Interviewer: A loop tyrosine stands out at this site on the sigma 54 modulation/S30EA ribosomal C-terminal domain-containing protein from Mycobacteriales.

The target is: MATAPLARPNPPAVDHTGRAVFIRRKPVVLRRATPLQAVAVMDAMDYDAHLFTDAETGEDAMVYRAGPSGLRLSRQRQVYPPGWAWSPRASGPPAPLTVNSRATPALTESSAVFRAREHAFHLLFYTEVATGRGNLLYPRYDGNLGIIAAAQRV

The starting minibinder, with three helices and a tail, is: SEEERRFLEWLRKVYPEVIKRYKRSVRRLRNARPNSEAYERYKRRVRKYEALLRALEEILAKFRRGSGSLDVLVRKLDKIEDKIEIRQ

Predicted structure:
């Protein structure tokens, strides 16, 4: 295999005062659910986002709120045109569930943290390259970062 | 100490968020039709946030008295954050 110089690691995350920012990682065995079931869980628990394994596609996914009336679905690999997955005959309108048209980025944890810090950060759903599973990176109120990391059953 | 100052900053961010969610849940419960699914959902949320507010008040009281180790208080506040974070 051809050798190349090792890339330098990203610098450690620091906050605006120069303090180290720690990652609090929570491994979770995700529940299988349909996207509509996941929305119901998100609503019942008063969450703004909910990570699950999509029973329809077998991949990890996230439902989340995007604005006052928007519900969205991100999947690791299976993307549909925006909106068409929710055309099925729900005759009374819940807020529409829009499918994010892009697959999640495949990142290492350090690359995910670096990417989140370069932009106005709120949530980053990504595929962890080491596991192939969906992870959710989010800001904590303690000033650190949290990761919900999809884990296998043990 | 610096650890104590960071703990208070964290508490100052969590406490108002729980209050905001509590007030929102109370308003929604008041506006929900009795015996509806929405009514029961908001009732559960009100009870959840009441319990979190009591826990926060206990944490703050213990911190002010100097009772219990800071590590114990940090773990308790972390559990409260788990209940309000975007999750699973």
């Amino acid at each position: 295999m051809a050798t190349a110089p090792l890339a330098r690691p990203n610098p450690p995350a620091v906050d605006h005062t120069g303090r180290a920012v720690f990652i609090r990682r929570k491994p979770v065995v995700l529940r299988r659910a349909t996207p509509l079931q996941a929305v119901a869980v998100m609503d019942a628990m008063d969450y703004d986002a909910h990570l699950f394994t999509d029973a329809e596609t077998g991949e990890d996914a996230m439902v989340y709120r995007a604005g006052p009336s928007g519900l969205r679905l991100s999947r690791q690999r299976q993307v549909y045109p925006p909106g068409w997955a929710w055309s099925p005959r729900a005759s009374g309108p819940p807020a529409p569930l829009t499918v994010n048209s892009r697959a999640t980025p495949a990142l290492t944890e350090s690359s995910a943290v670096f990417r989140a810090r370069e932009h106005a950060f709120h949530l980053l759903f990504y595929t962890e390259v080491a596991t192939g599973r969906g992870n959710l990176l989010y800001p904590r109120y303690d000033g650190n970062l949290g990761i919900i990391a999809a884990a296998q059953r043990v | 100490s610096e650890e104590e100052r960071r703990f208070l900053e964290w508490l100052r961010k969590v406490y108002p968020e729980v209050i905001k969610r509590y007030k929102r849940s109370v308003r929604r419960l008041r506006n929900a039709r009795p015996n509806s699914e929405a009514y029961e959902r908001y009732k559960r949320r009100v009870r959840k946030y009441e319990a979190l507010l009591r826990a926060l008040e206990e944490i703050l009281a213990k911190f002010r008295r100097g009772s219990g180790s800071l590590d114990v208080l940090v773990r308790k506040l972390d559990k409260i954050e788990d209940k309000i974070e975007i999750r699973q």

Designer: That tyrosine is the target's Y141. Every structure and outcome here is a computational prediction, with no assay behind it. Edited residues are the binder's; the partners they touch are the target's.

Interviewer: Take R5->H, R6->Q and I84->E. R5 has no stable partner, R6 rests against R19, and I84 against Y141. Is predicted affinity enhanced?

Designer: No, greatly diminished, with no reliable pose. Putting charge against the target's tyrosine may be costly, but the edits can't be separated.

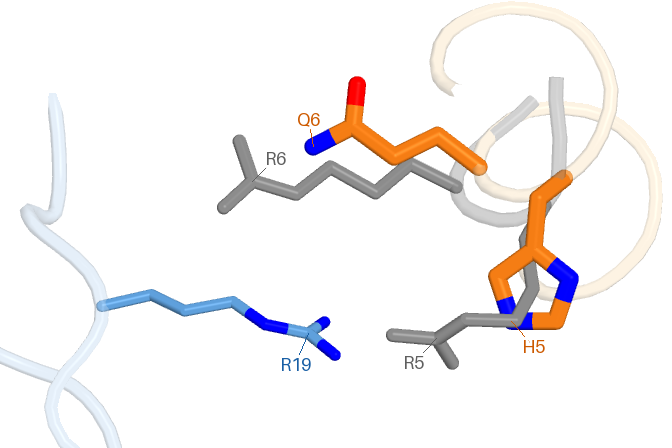
R6->Q and R5->H on the earlier pose near target R19, with old side chains gray, new ones orange and target residues blue. Here and below, any dashes link polar atoms that lie close in one sampled model; some don't hold up in repeat predictions, and the text doesn't count them.

Interviewer: Is W10->N with K48->L a predicted downgrade? W10 lies against Y141 and D142; K48 hydrogen-bonds to M45's backbone.

Designer: Yes, a severe one, again without a trustworthy pose. Asparagine probably can't replace tryptophan's broad surface, though the lysine's loss may contribute.

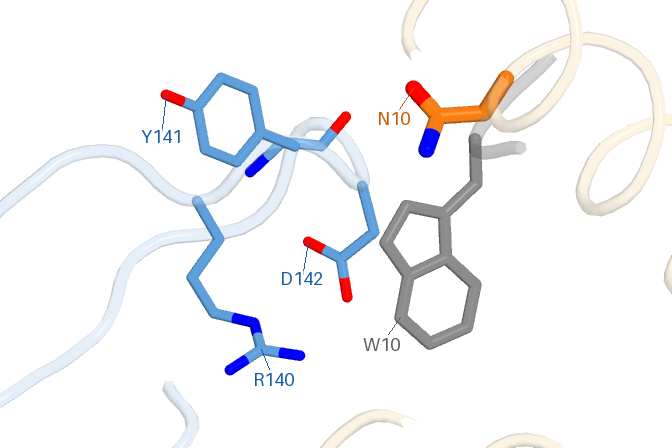
W10->N on the earlier pose, beside target R140, Y141 and D142.

Interviewer: Which way do R6->K, D78->P and E85->I move affinity? R6 meets R19, D78 pairs with R140, and E85 touches Y138.

Designer: Downward, in the model. K6 loses contact, I85 moves to Y141, and P78 touches target R24 and R140. Proline gives up the salt bridge and may strain the third helix.

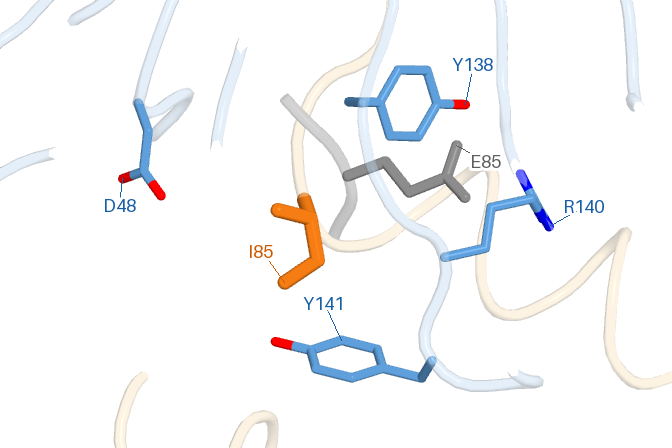
E85->I near target Y138, R140 and Y141.

Interviewer: Next come K20->F, I86->P and Q88->H. K20 has no lasting contact, I86 touches A49, L123 and L136, and Q88's backbone bonds to H50. Does computed affinity improve?

Designer: Yes, and this becomes the baseline. F20 stays unengaged, P86 sits on L136 and Y138, and H88 on V28. Binder R87 gains a backbone bond to target L51, so proline may help align the tail with that strand.

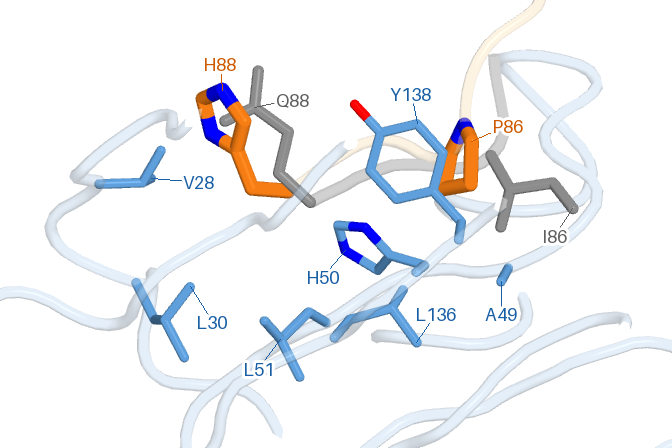
I86->P and Q88->H near target V28, L136 and Y138.

Interviewer: Would S25->Y, R28->N and Y49->Q be a step down? S25 and R28 graze D46, while Y49 hydrogen-bonds to it.

Designer: Yes, a large predicted one. The pose shifts, Q49 disengages, and binder R45 loses its salt bridge to target D46. A disrupted network around that aspartate is the likely cause.

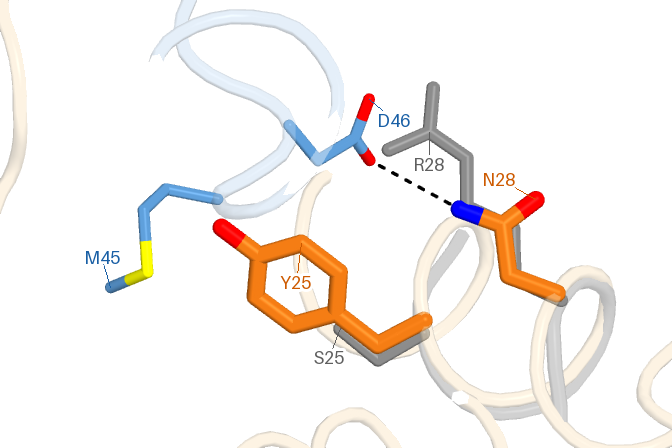
S25->Y and R28->N near target M45 and D46, with the old binder laid onto the new pose.

Interviewer: Predict the direction for R6->F, P86->A and R87->N. R6 meets R19, P86 covers L136 and Y138, and R87 touches Y47 and bonds through its backbone to A49, H50 and L51.

Designer: Neither; affinity is likely unchanged. F6 meets D142, A86 makes only light contact, and N87 loses the L51 bond but gains one to K26. These changes may cancel out.

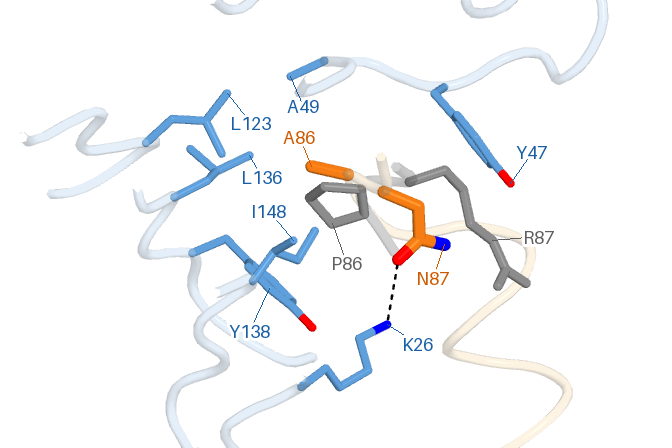
R87->N and P86->A near target K26, Y47 and Y138.

Interviewer: Are R6->I, K48->M and R87->I expected to strengthen binding? R6 and R87 sit as before, and K48 brushes M45.

Designer: No, they weaken it. In a shifted pose, I6 meets P12, M48 is free, and I87 turns to L123, L136 and Y138. Hydrophobic contact may not repay the lost strand pairing.

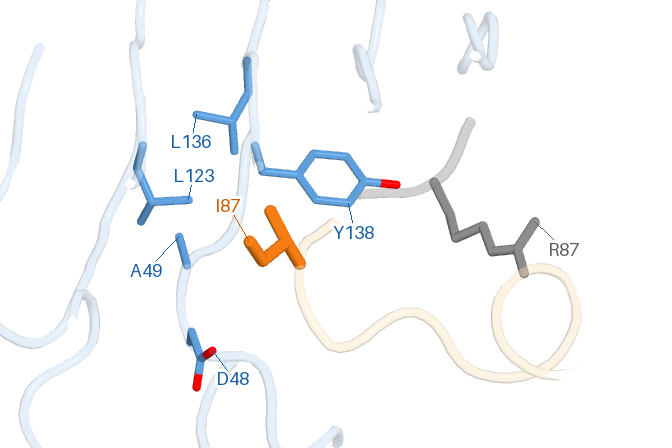
R87->I near target L123, L136 and Y138, with the old binder laid onto the new pose.

Interviewer: Is the candidate with R41->A, D82->E and R87->Q a downgrade? R41 touches A44, D82 pairs with target R24 and K26, and R87 follows the strand.

Designer: No, a predicted upgrade, and the new baseline. A41 still touches A44, and E82 keeps target R24. Q87 contacts Y47 and I148 and bonds to K26 and L51. A neutral side chain may suit the neighborhood of K26, though no edit is isolated.

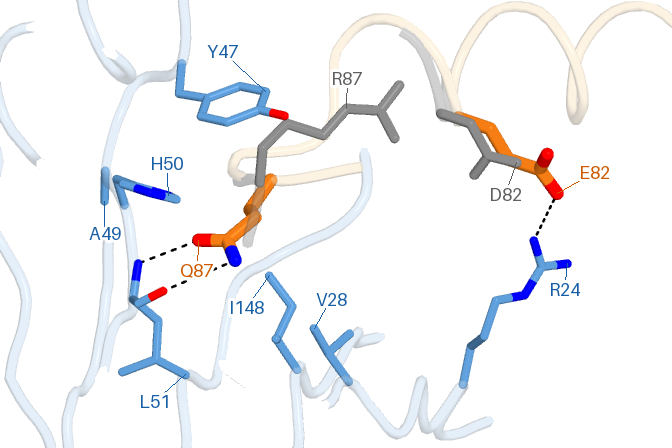
R87->Q and D82->E near target R24, Y47, L51 and I148.

Interviewer: Where do R45->N and E81->S take affinity? R45 bonds to D43's backbone and pairs with D46; E81 pairs with R140 and bonds to Y141's backbone, close to D142.

Designer: Likely upward, and both carry forward. N45 bonds to A44's backbone, S81 skims Y141, and binder R28 now pairs with target D46. Removing charge near target D142 may ease repulsion.

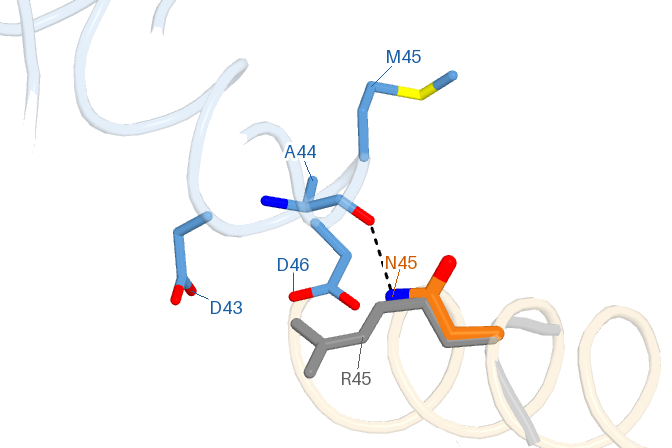
R45->N beside target D43, A44 and D46.

Interviewer: Do V14->I, R24->G and N45->Y enhance modelled affinity? V14 touches Y141, binder R24 pairs with D46, and N45 bonds to A44.

Designer: No, it falls. I14 keeps Y141 and Y45 reaches D43 and D46, but the pose moves. Target D46 loses its salt bridges to binder positions 21, 24 and 28, a plausible explanation.

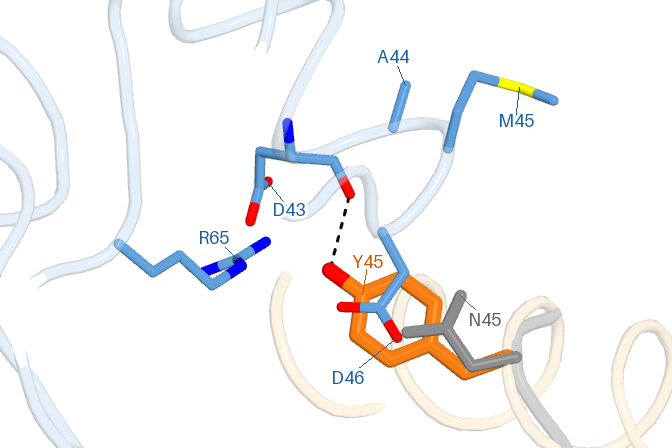
N45->Y near target D43 and D46, with the old binder laid onto the new pose.

Interviewer: Should K13->Y with S81->E count as a downgrade? Both old residues just brush Y141.

Designer: Yes, by prediction. E81 regains R140 and Y141, while Y13 meets P9, P11 and P12 in a shifted pose. Restoring a salt bridge isn't enough here, and either edit could be responsible.

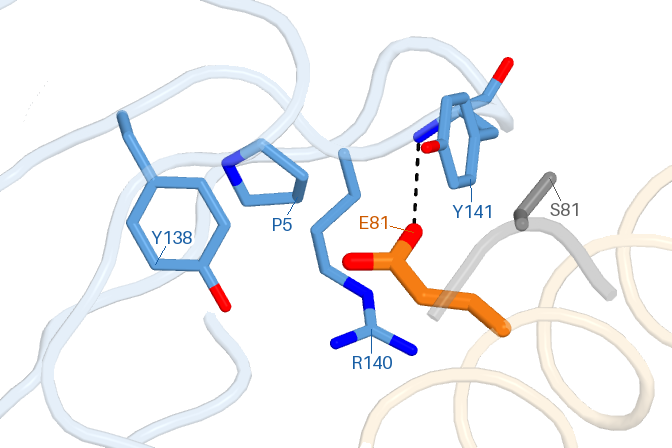
S81->E near target R140 and Y141.

Interviewer: What direction for E2->H and R6->Y? E2 grazes R19, and R6 rests against that like charge.

Designer: Neither; predicted affinity holds level and the baseline stays. H2 still grazes R19, while Y6 touches it and bonds to D142's backbone. The contacts don't explain why that brings no gain.

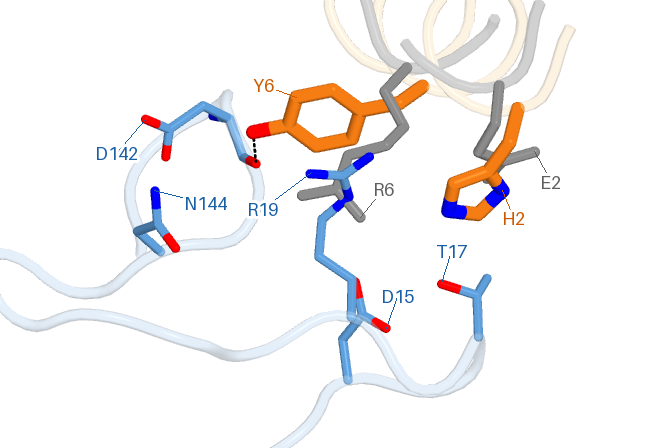
R6->Y and E2->H near target R19 and D142.

Interviewer: Do V14->M, R21->N and E85->V improve the prediction? V14 touches Y141, R21 pairs with D46 and D48, and E85 pairs with K26 and R140 and bonds to Y138.

Designer: No, it worsens sharply, leaving no dependable pose. Losing charge partners for both an acidic and a basic patch probably matters, though methionine could also crowd target Y141.

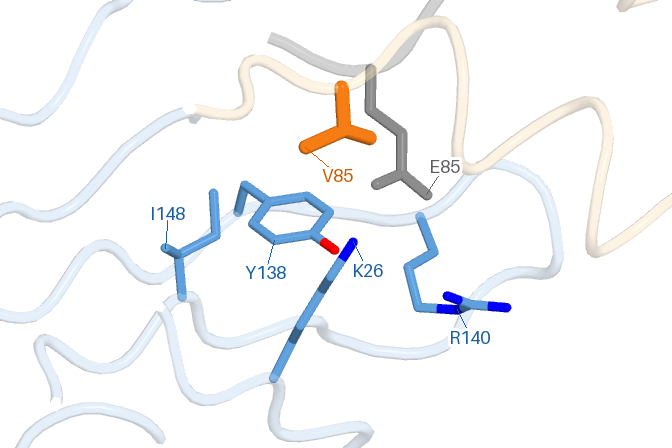
E85->V near target K26, Y138 and R140.

Interviewer: Are R6->F, E17->F and Y42->H a step back? R6 meets R19, E17 touches Y141, and Y42 hydrogen-bonds to D43.

Designer: Yes, a computed decline. F6 touches R19 and D142, and F17 keeps Y141, but H42 disengages. An earlier candidate tolerated F6, so I suspect the other edits.

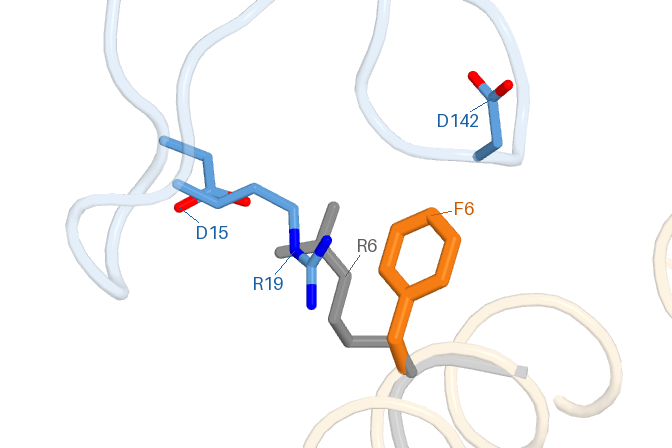
R6->F near target D15, R19 and D142.

Interviewer: Which way for R21->Q and E85->R? R21 pairs with D46 and D48, and E85 with K26 and R140.

Designer: Steeply downward, in the model. Q21 hardly reaches D46, and R85 turns to D48 and Y141. Those new contacts apparently can't replace the original charge matching.

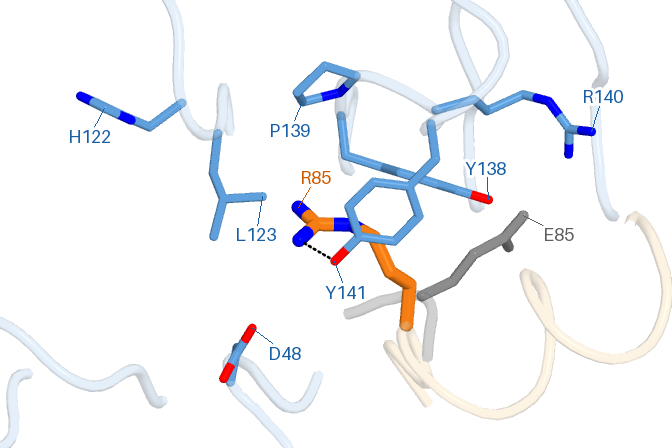
E85->R near target D48, R140 and Y141.

Interviewer: Which design is best overall?

Designer: The baseline carrying K20->F, R41->A, R45->N, E81->S, D82->E, I86->P, R87->Q and Q88->H. It is predicted to bind far better than the start, with a confidently modelled interface.

Its sequence is: SEEERRFLEWLRKVYPEVIFRYKRSVRRLRNARPNSEAYEAYKRNVRKYEALLRALEEILAKFRRGSGSLDVLVRKLDKISEKIEPQH

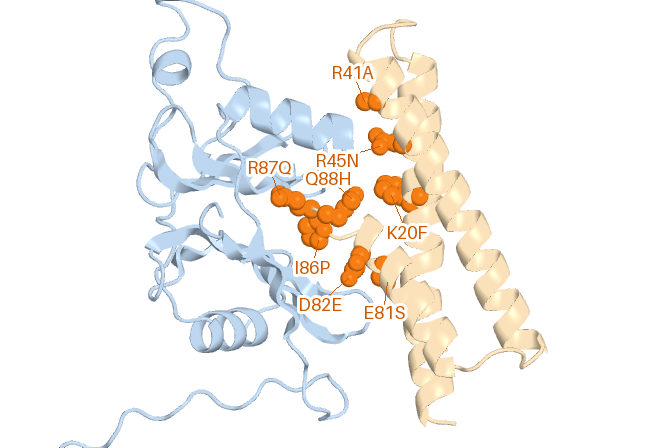
The final complex, with the target pale blue, the binder pale orange and changed side chains as orange spheres.

Interviewer: What does this target want from a binder?

Designer: The predictions favor hydrophobic cover for target Y141, from binder W10, V14 and I84. Around the target's acidic D43, D46 and D48, they favor binder arginines at 21, 24 and 28 and hydrogen-bonding tyrosines at 42 and 49. The target's basic R24, K26 and R140 suit acids at binder 78, 82 and 85. The binder's tail does best following the target's A49 to L51 strand, with proline at 86 and glutamine at 87.

Small polar residues suit binder 45 and 81, and position 6 tolerates aromatics. Since edits came in groups, these assignments are inferences. The predictions argue against stripping the cover from target Y141, dismantling the network around D46, or removing the charges at binder 21 and 85 together.